# Sequence changes in a minibinder against a multi-sensor hybrid histidine kinase

The target was a multi-sensor hybrid histidine kinase from sulfur-oxidizing symbionts.

Target sequence: MALELLRGNADRQQQAAALPFAGARAAESGIRILLAEDNAIAAKVLFTLLQQKGHRVCIARDGQEALELLQAEQFHLAFVDLRMPRMDGFELTRRYRQLESETEHLPILALTANAPEDVLQQCSEVGMDDFLNKPVEPELLDRVIASYVEVPGYV

Starting binder sequence: DRERIERRIEAAEEFLEENGIDLSRFTRMEARVYAASDNFLLIYLRLEDKDGNVKPLYVIIEDDEIQIDADGFELQ

The predicted pose of the binder on its target:
């Protein structure tokens, strides 16, 4: 088996959208992210990737903990595993959308190992904005954050 | 360092096989390092078979312990 060793972040300067001659970017350029994931290893992976990009990540290990965090703190985006103990990602989303004000909308992205049509329809019905197949590709994280989060002053 | 990282990838390959992942099914492995320190290594592996199908997984090596995130996509 042939091995190809590559650096994961070597070419990430283009993703920062830096000005041509300015090396400075918005200081503290991260966003606040909720990660609802009961698998500790998967949570550590996503936490590490997101934190290295400058984001602040709060981890919830089940849907009840996630709901409590969503009510207590403000987030720019949530990654939510569909399967969690006590309260799964569907029920979490359904309950949060009932509490959310009409002037706010938290982007909620489902994490799923398998996305057959009925699962995707259920995600849409409870008010999730998109889904990502697990394991999540690192470069996809940058794209989804850029697609779903509008932060004034963040480039 | 590259040589240190390559040794840890070799250890991860052995760990994968010991945990039932048959590496003989794959003809190419791409390893991307996303975090590296004296005690922590996060690697994104892409295992390619002869038909060009790719199976991704994450490997964490922390204090000589190896952990794998293949989450629902077992490679067996």
């Amino acid at each position: 088996m042939a091995l190809e060793l590559l650096r994961g972040n070597a070419d990430r300067q283009q993703q920062a959208a830096a000005l041509p001659f300015a090396g400075a970017r918005a200081a503290e350029s991260g966003i606040r992210i909720l990660l609802a994931e009961d698998n500790a290893i998967a949570a550590k992976v996503l936490f590490t990737l997101l934190q290295q990009k400058g984001h602040r990540v709060c981890i919830a290990r089940d849907g009840q903990e996630a709901l409590e965090l969503l009510q207590a703190e403000q987030f720019h985006l949530a990654f939510v595993d569909l399967r969690m103990p006590r309260m799964d990602g569907f029920e979490l989303t359904r309950r949060y959308r009932q509490l959310e004000s009409e002037t706010e909308h938290l982007p909620i992205l489902a994490l799923t190992a398998n996305a057959p049509e009925d699962v995707l329809q259920q995600c849409s019905e409870v008010g999730m904005d998109d889904f990502l197949n697990k394991p999540v590709e690192p470069e996809l994280l940058d794209r989804v954050i850029a697609s779903y989060v509008e932060v004034p002053g963040y480039v | 360092d590259r040589e240190r990282i390559e040794r840890r990838i070799e250890a991860a390959e052995e760990f994968l096989e010991e945990n039932g992942i048959d590496l003989s099914r794959f003809t190419r492995m791409e390893a991307r390092v996303y975090a590296a320190s004296d005690n922590f290594l996060l690697i994104y592996l892409r295992l390619e078979d002869k038909d060009g199908n790719v199976k991704p997984l994450y490997v964490i090596i922390e204090d000589d312990e190896i952990q794998i995130d293949a989450d629902g996509f077992e490679l067996q």

All structures and binding outcomes below came from computational prediction rather than measurement.

Variant 1. The first variant carried Y34H + I68V, which worsened predicted binding relative to the starting design. On binder strand 1, histidine preserved the contacts of Y34 with target L49, Q52 and P138 but lost target G8 and a hydrogen bond to target E139, perhaps through its shorter reach. Binder Y44 also parted from target E137. Position 68 on strand 4 only grazed target I41 with either side chain.

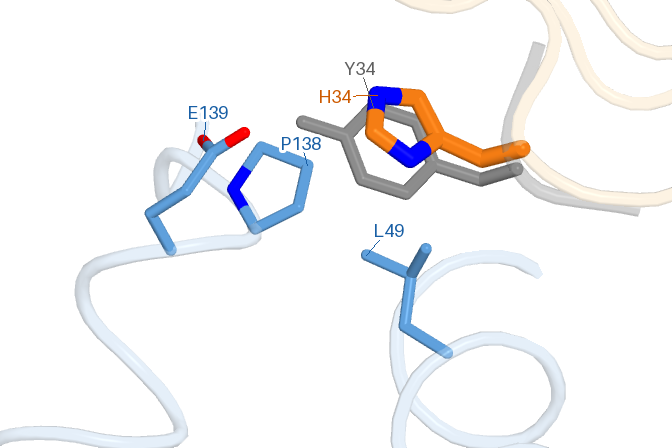
Y34H near target L49, P138 and E139, with the old binder overlaid on the new pose, the old side chain gray, the new one orange and target residues blue. These views use one predicted model apiece and draw its polar contacts as dashes; the description keeps to bonds found in a majority of the models.

Variant 2. For R8M + A35G, predicted binding was lower. Binder position 8 in helix 1 made no lasting contact before or after, while position 35 lost a faint contact with target T48 and kept one with target Q52. Glycine may have loosened strand 1, although its effect was not isolated.

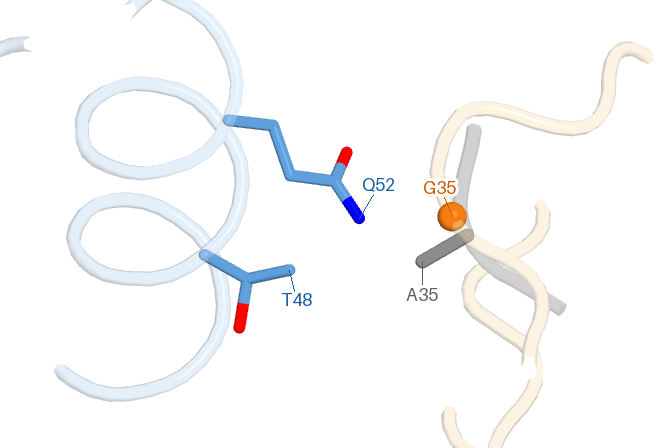
A35G beside target T48 and Q52.

Variant 3. Modelled affinity after E13M + I60R was greatly reduced. Binder I60 on strand 3 had rested against target K44 and V45, and binder E13 had brushed target M1. The variant could not be placed reliably, so its contacts were unknown. A long, positive arginine would plausibly be ill suited to a site beside a lysine and a valine.

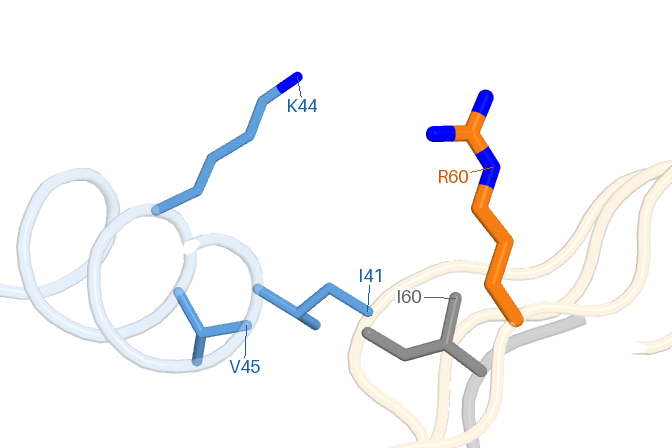
I60R with target I41, K44 and V45.

Variant 4. Relative to the starting design, I60V + D71Y gave a better predicted binder, which became the best design so far. On binder strand 4, D71 had formed a salt bridge with target K134. Tyrosine hydrogen-bonded to that lysine instead and lay against target A113, K134 and P135, a broader footprint that may explain the gain. The smaller V60 only skimmed target I41, K44 and V45, while binder F40 gained contact with target K44. Both changes were carried forward, and neither was tested alone.

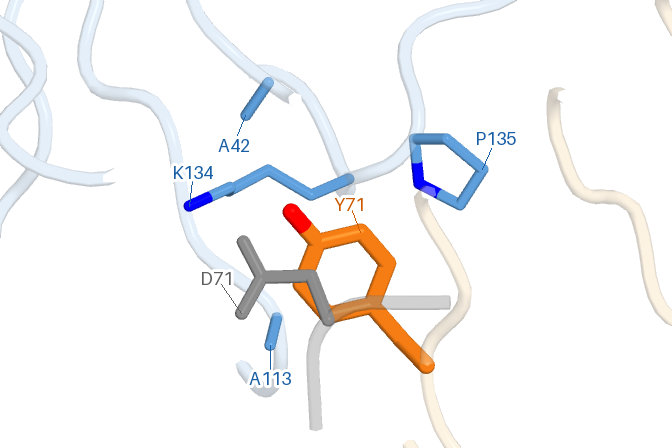
D71Y among target A113, K134 and P135, with the old binder overlaid on the new pose.

Variant 5. With R32T + A35V, computed target engagement was comparable to that of the best design so far, and the pair was not adopted. Threonine removed the salt bridge from binder R32 to target E139 and formed no stable replacement. Valine, like alanine, lightly touched target T48 and Q52. The salt bridge therefore appeared dispensable.

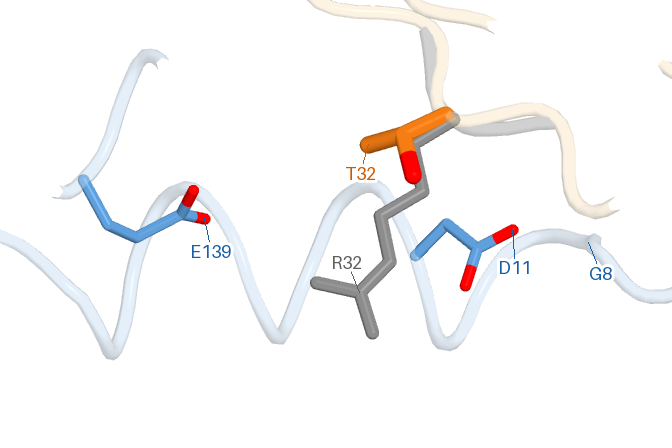
R32T near target G8, D11 and E139.

Variant 6. Next came A35V + P56S, which weakened predicted binding. Binder position 35 again stayed at the fringe of target T48 and Q52. On strand 3, binder P56 had sat against target P135, which serine scarcely reached. Losing that nonpolar contact may have mattered in this combination.

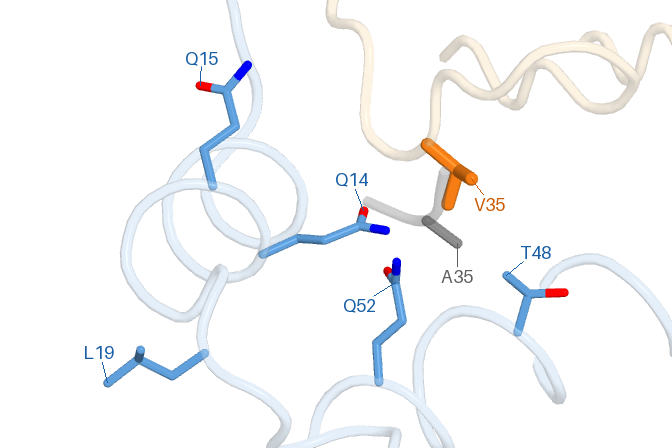
A35V with target Q14, Q15, L19, T48 and Q52.

Variant 7. For A35V + D69L, computed binding was lower. Leucine on binder strand 4 kept the aspartate's contact with target A42 and added target V45, and V35 made a backbone hydrogen bond to target Q52. However, the binder moved, losing the hydrogen bonds from its Y34 to target Q52 and E139 and from its Y71 to target K134. Those losses may have outweighed the added hydrophobic contact.

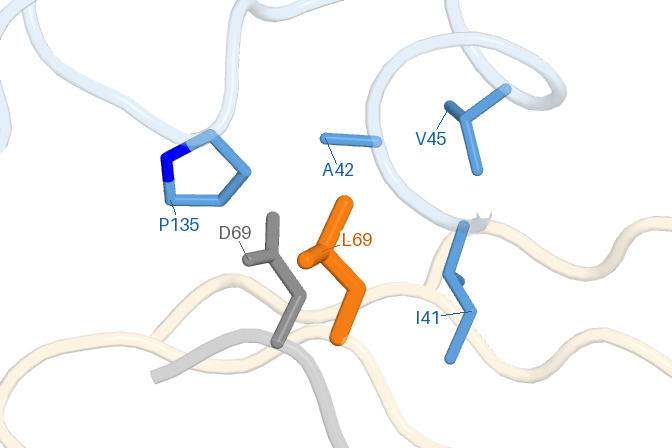
D69L beside target I41, A42, V45 and P135.

Variant 8. Predicted affinity after E30K + Y71W was reduced. Tryptophan still covered target A113 and K134 but lacked the tyrosine's hydrogen bond and its contact with target P135, suggesting that a larger ring was no substitute for the phenol. Binder position 30 switched from target L6 to E4 without forming a salt bridge. New contacts from binder R2 and I5 to target L5 evidently did not compensate.

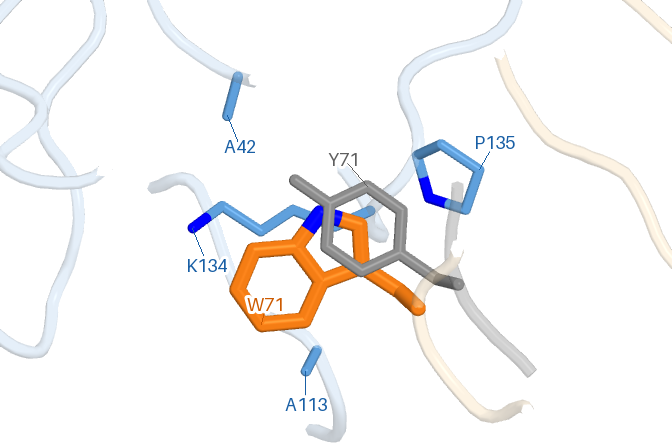
Y71W among target A113, K134 and P135.

Variant 9. Relative to the best design so far, D1Y + V33H gave a far poorer predicted binder. Binder position 1 remained unengaged, whereas histidine on strand 1 found new partners in target Q14 and A17. The binder repositioned, gaining a salt bridge from its R46 to target E137, while its M29, E30 and Y44 left target L3, L6 and E137, respectively. The bulkier histidine may have disturbed the pairing of strand 1 with the target's N-terminal strand.

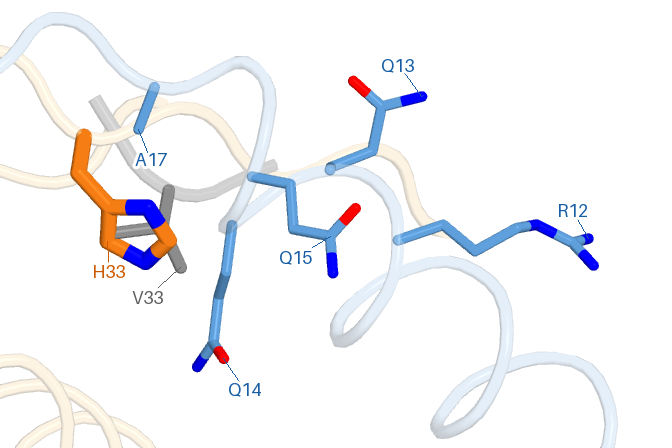
V33H near target R12, Q13, Q14, Q15 and A17.

Variant 10. The effect of L23I + D69N on modelled target engagement was a large reduction. Binder loop position 23, previously outside the interface, met target M1 and A2, and asparagine retained the contact with target A42. The binder settled differently, and its Y71 lost target A113. The contacts did not reveal which change was responsible.

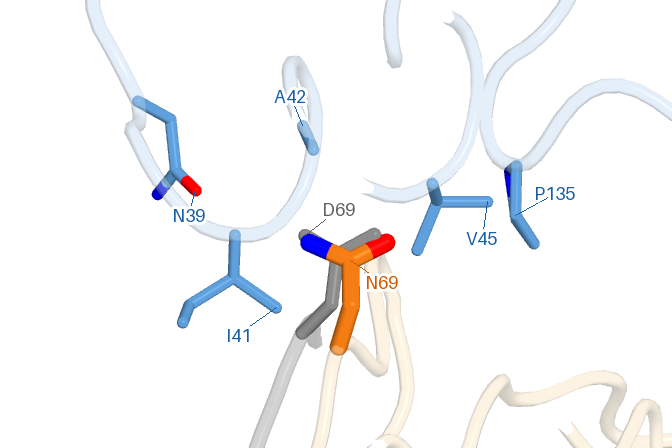
D69N with target N39, I41, A42 and V45.

Variant 11. This variant combined E10V + R32H, which worsened predicted binding. Histidine exchanged the salt bridge to target E139 for contact with target L6. In binder helix 1, position 10 stayed unengaged and I9 gained target L3. Because variant 5 had tolerated losing the same bridge, these contacts offered no clear explanation.

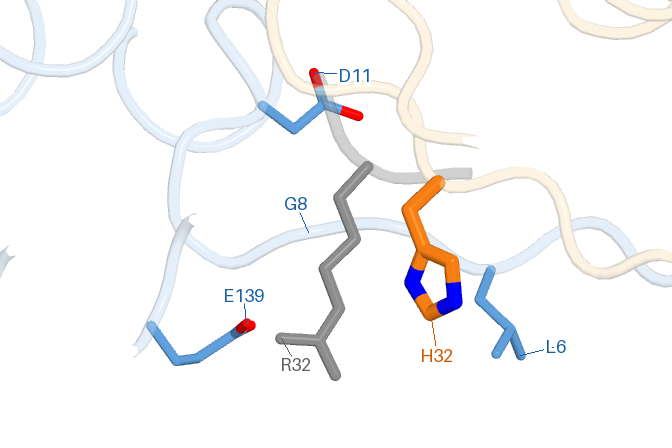
R32H near target L6, G8, D11 and E139.

Variant 12. For A31D + S37I, predicted binding was much lower. Binder A31 had made main-chain hydrogen bonds with target L6 and G8, and aspartate kept neither; position 37 had no consistent partner in either form. In the altered arrangement, binder M29 and E30 lost target L3 and L6, and target E139 lost its bond to binder Y34 and lay near the like-charged E30. Aspartate, a poor strand former, probably disrupted the pairing, and a new salt bridge from binder R46 to target E137 did not make up for the losses.

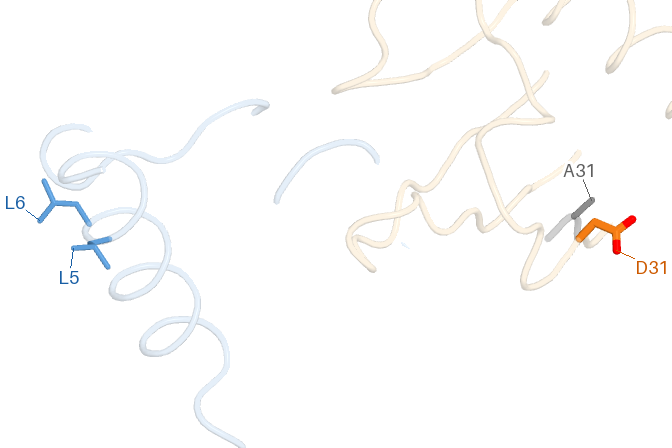
A31D beside target L5 and L6.

Variant 13. Computed affinity after E6D + E30M was reduced. Methionine gave up the contact of binder E30 with target L6 and only brushed target E4, while the previously unengaged position 6 grazed target Q14. The binder moved, separating its F40 from target K44. The lost packing may have contributed.

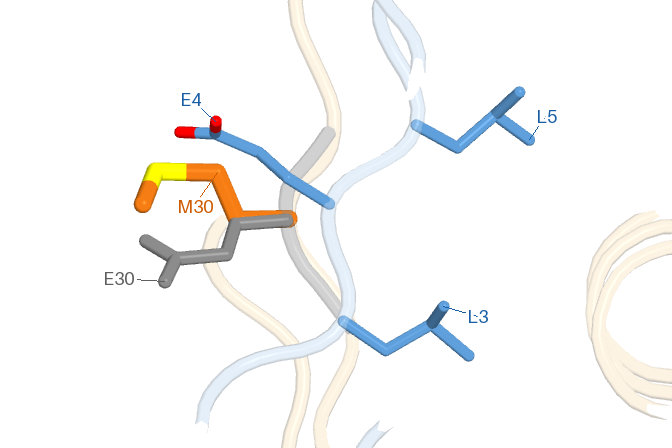
E30M near target L3, E4 and L5, with the old binder overlaid on the new pose.

Variant 14. Compared with the best design so far, R28S + F40Y produced a much poorer predicted binder. On binder strand 2, position 40 left target K44 to lie against and hydrogen-bond with target T48. The marginal contact of position 28 passed from target E4 to L5. As the binder shifted, its M29 moved from target L3 to L6 and its E30 lost target L6, suggesting that the paired strands had slipped.

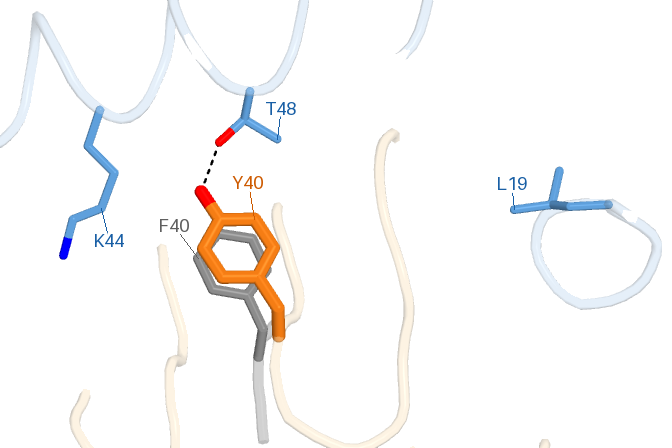
F40Y with target L19, K44 and T48.

Variant 15. With E6F + I68P, modelled target engagement fell sharply. Phenylalanine made a new contact with target D11, and in the displaced binder I5 and E10 reached target Q14 and R7. On strand 4, position 68 lost its light touch on target I41, D69 lost target A42 and Y71 lost target A113. Proline, which lacks a backbone amide hydrogen, may have distorted that strand.

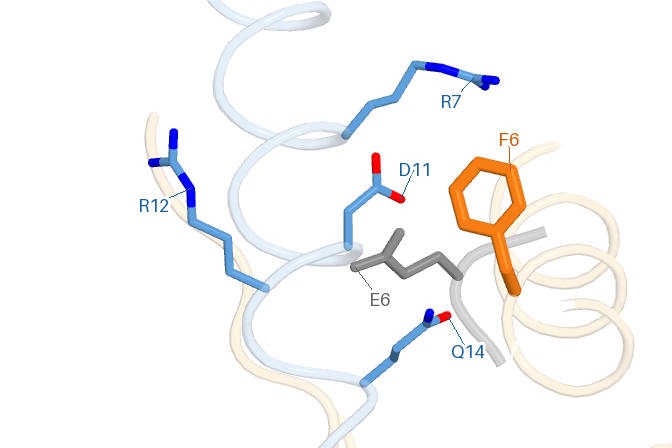
E6F near target R7, D11, R12 and Q14.

Variant 16. Next came R32N + P56S, which improved predicted binding and was carried forward into the new best design so far. Asparagine traded the salt bridge with target E139 for contact with target L6, and serine loosened the contact with target P135. Neither readily explained the gain, since histidine had made the same trade in variant 11 and P56S had been part of the poorer variant 6. The benefit could be assigned only to the pair.

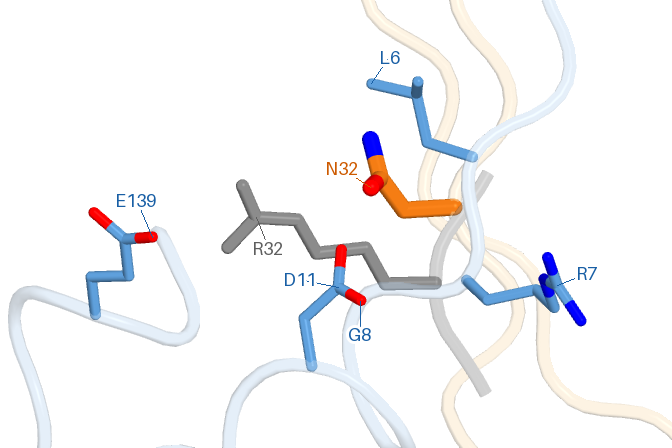
R32N beside target L6, R7, G8 and E139.

Variant 17. For E6R + D69L, predicted binding was lower. Arginine lost the slight contacts of binder E6 with target L3 and L5. Leucine again reached both target A42 and V45, the binder again moved, and the hydrogen bond from its Y71 to target K134 again broke. Binder M29 also left target L3. The resemblance to variant 7 suggested that leucine fitted here only at the expense of the overall seating.

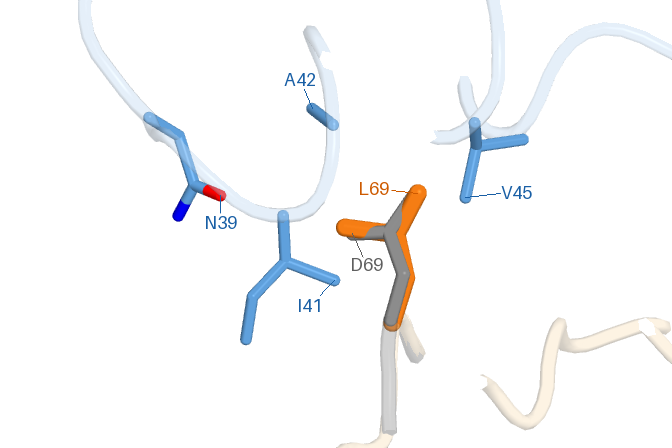
D69L near target I41, A42 and V45, with the old binder overlaid on the new pose.

Variant 18. Modelled affinity after E13N + I68L was reduced. Binder position 13 moved from target M1 to A2 and L3, while position 68 still only skimmed target I41. Binder R2 and E10 gained salt bridges with target D11 and R7, but binder E6 came close to the like-charged D11. That repulsion or the lost methionine contact may have offset the new bridges.

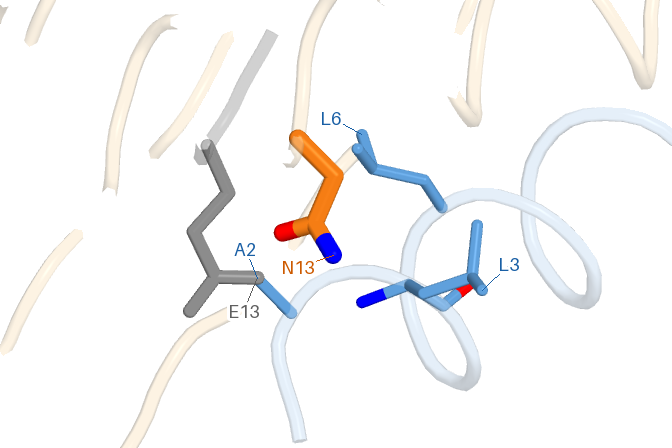
E13N near target A2, L3 and L6, with the old binder overlaid on the new pose.

Variant 19. Relative to the best design so far, A35V + E48Q gave a far poorer predicted binder. Valine pressed against target T48, which alanine had only grazed, and the binder changed position. Binder residue 48 on strand 2 had no persistent target partner before or after. These contacts did not account for the size of the loss, particularly as variant 5 had tolerated A35V.

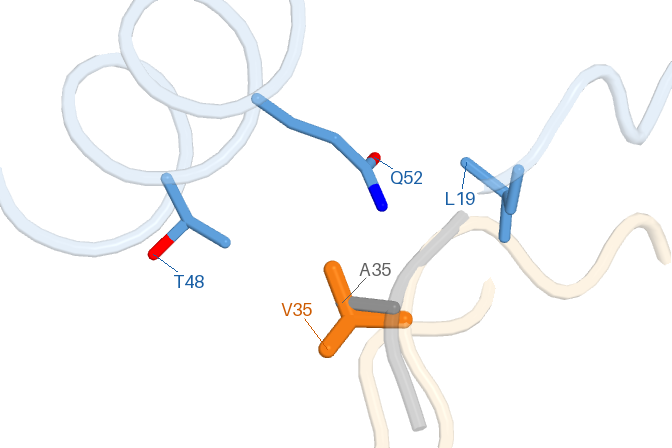
A35V near target L19, T48 and Q52, with the old binder overlaid on the new pose.

The best design overall was variant 16, which carried R32N + P56S + I60V + D71Y. It was predicted to bind far better than the starting design, and its interface was modelled with confidence.

Final binder sequence: DRERIERRIEAAEEFLEENGIDLSRFTRMEANVYAASDNFLLIYLRLEDKDGNVKSLYVVIEDDEIQIDAYGFELQ

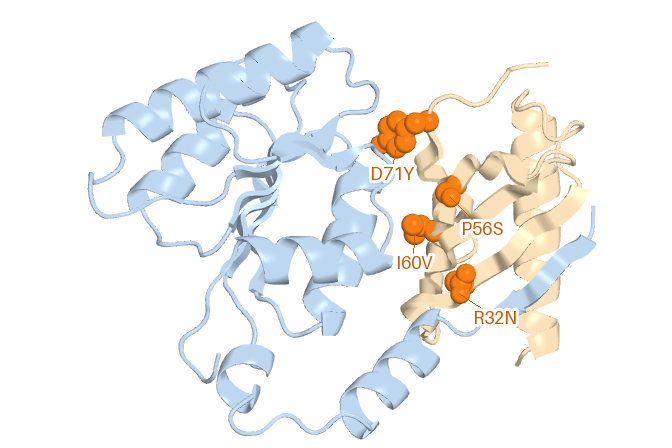
The whole final complex, with the target pale blue, the binder pale orange and the side chains changed by R32N + P56S + I60V + D71Y as orange spheres.

The predictions favored a binder that held two parts of the target at once. The first was the target's N-terminal strand, where binder T27, M29, A31 and V33 paired through the backbone with target A2, E4 and L6. Nonpolar binder I5, I9, M29 and L47 covered target M1, L3 and L5, while binder E13 and N32 lay against target M1 and L6. Compact nonpolar residues appeared to suit binder positions 31 and 33.

The second part comprised the target's helix from I41 to Q52 and its segment from K134 to P138. Here the predictions favored an aromatic and aliphatic binder face of Y34, F40, L42, Y44 and Y58, with Y58 hydrogen-bonded to the backbone of target V136. Around it, they favored an acidic binder E62 opposite target K44, an aliphatic residue at 60, aspartate at 69 and a tyrosine at 71 able both to cover and to hydrogen-bond with target K134.

Because changes came in pairs, the substitutions to avoid were inferred rather than isolated. The predictions disfavored variants with glycine at binder position 35, proline at 68, aspartate at 31, histidine at 33 or 34, tyrosine at 40, arginine at 60 or tryptophan at 71, as well as those replacing E30 or D69. They also disfavored contacts gained by moving the binder, as every variant that repositioned it was predicted to bind less well.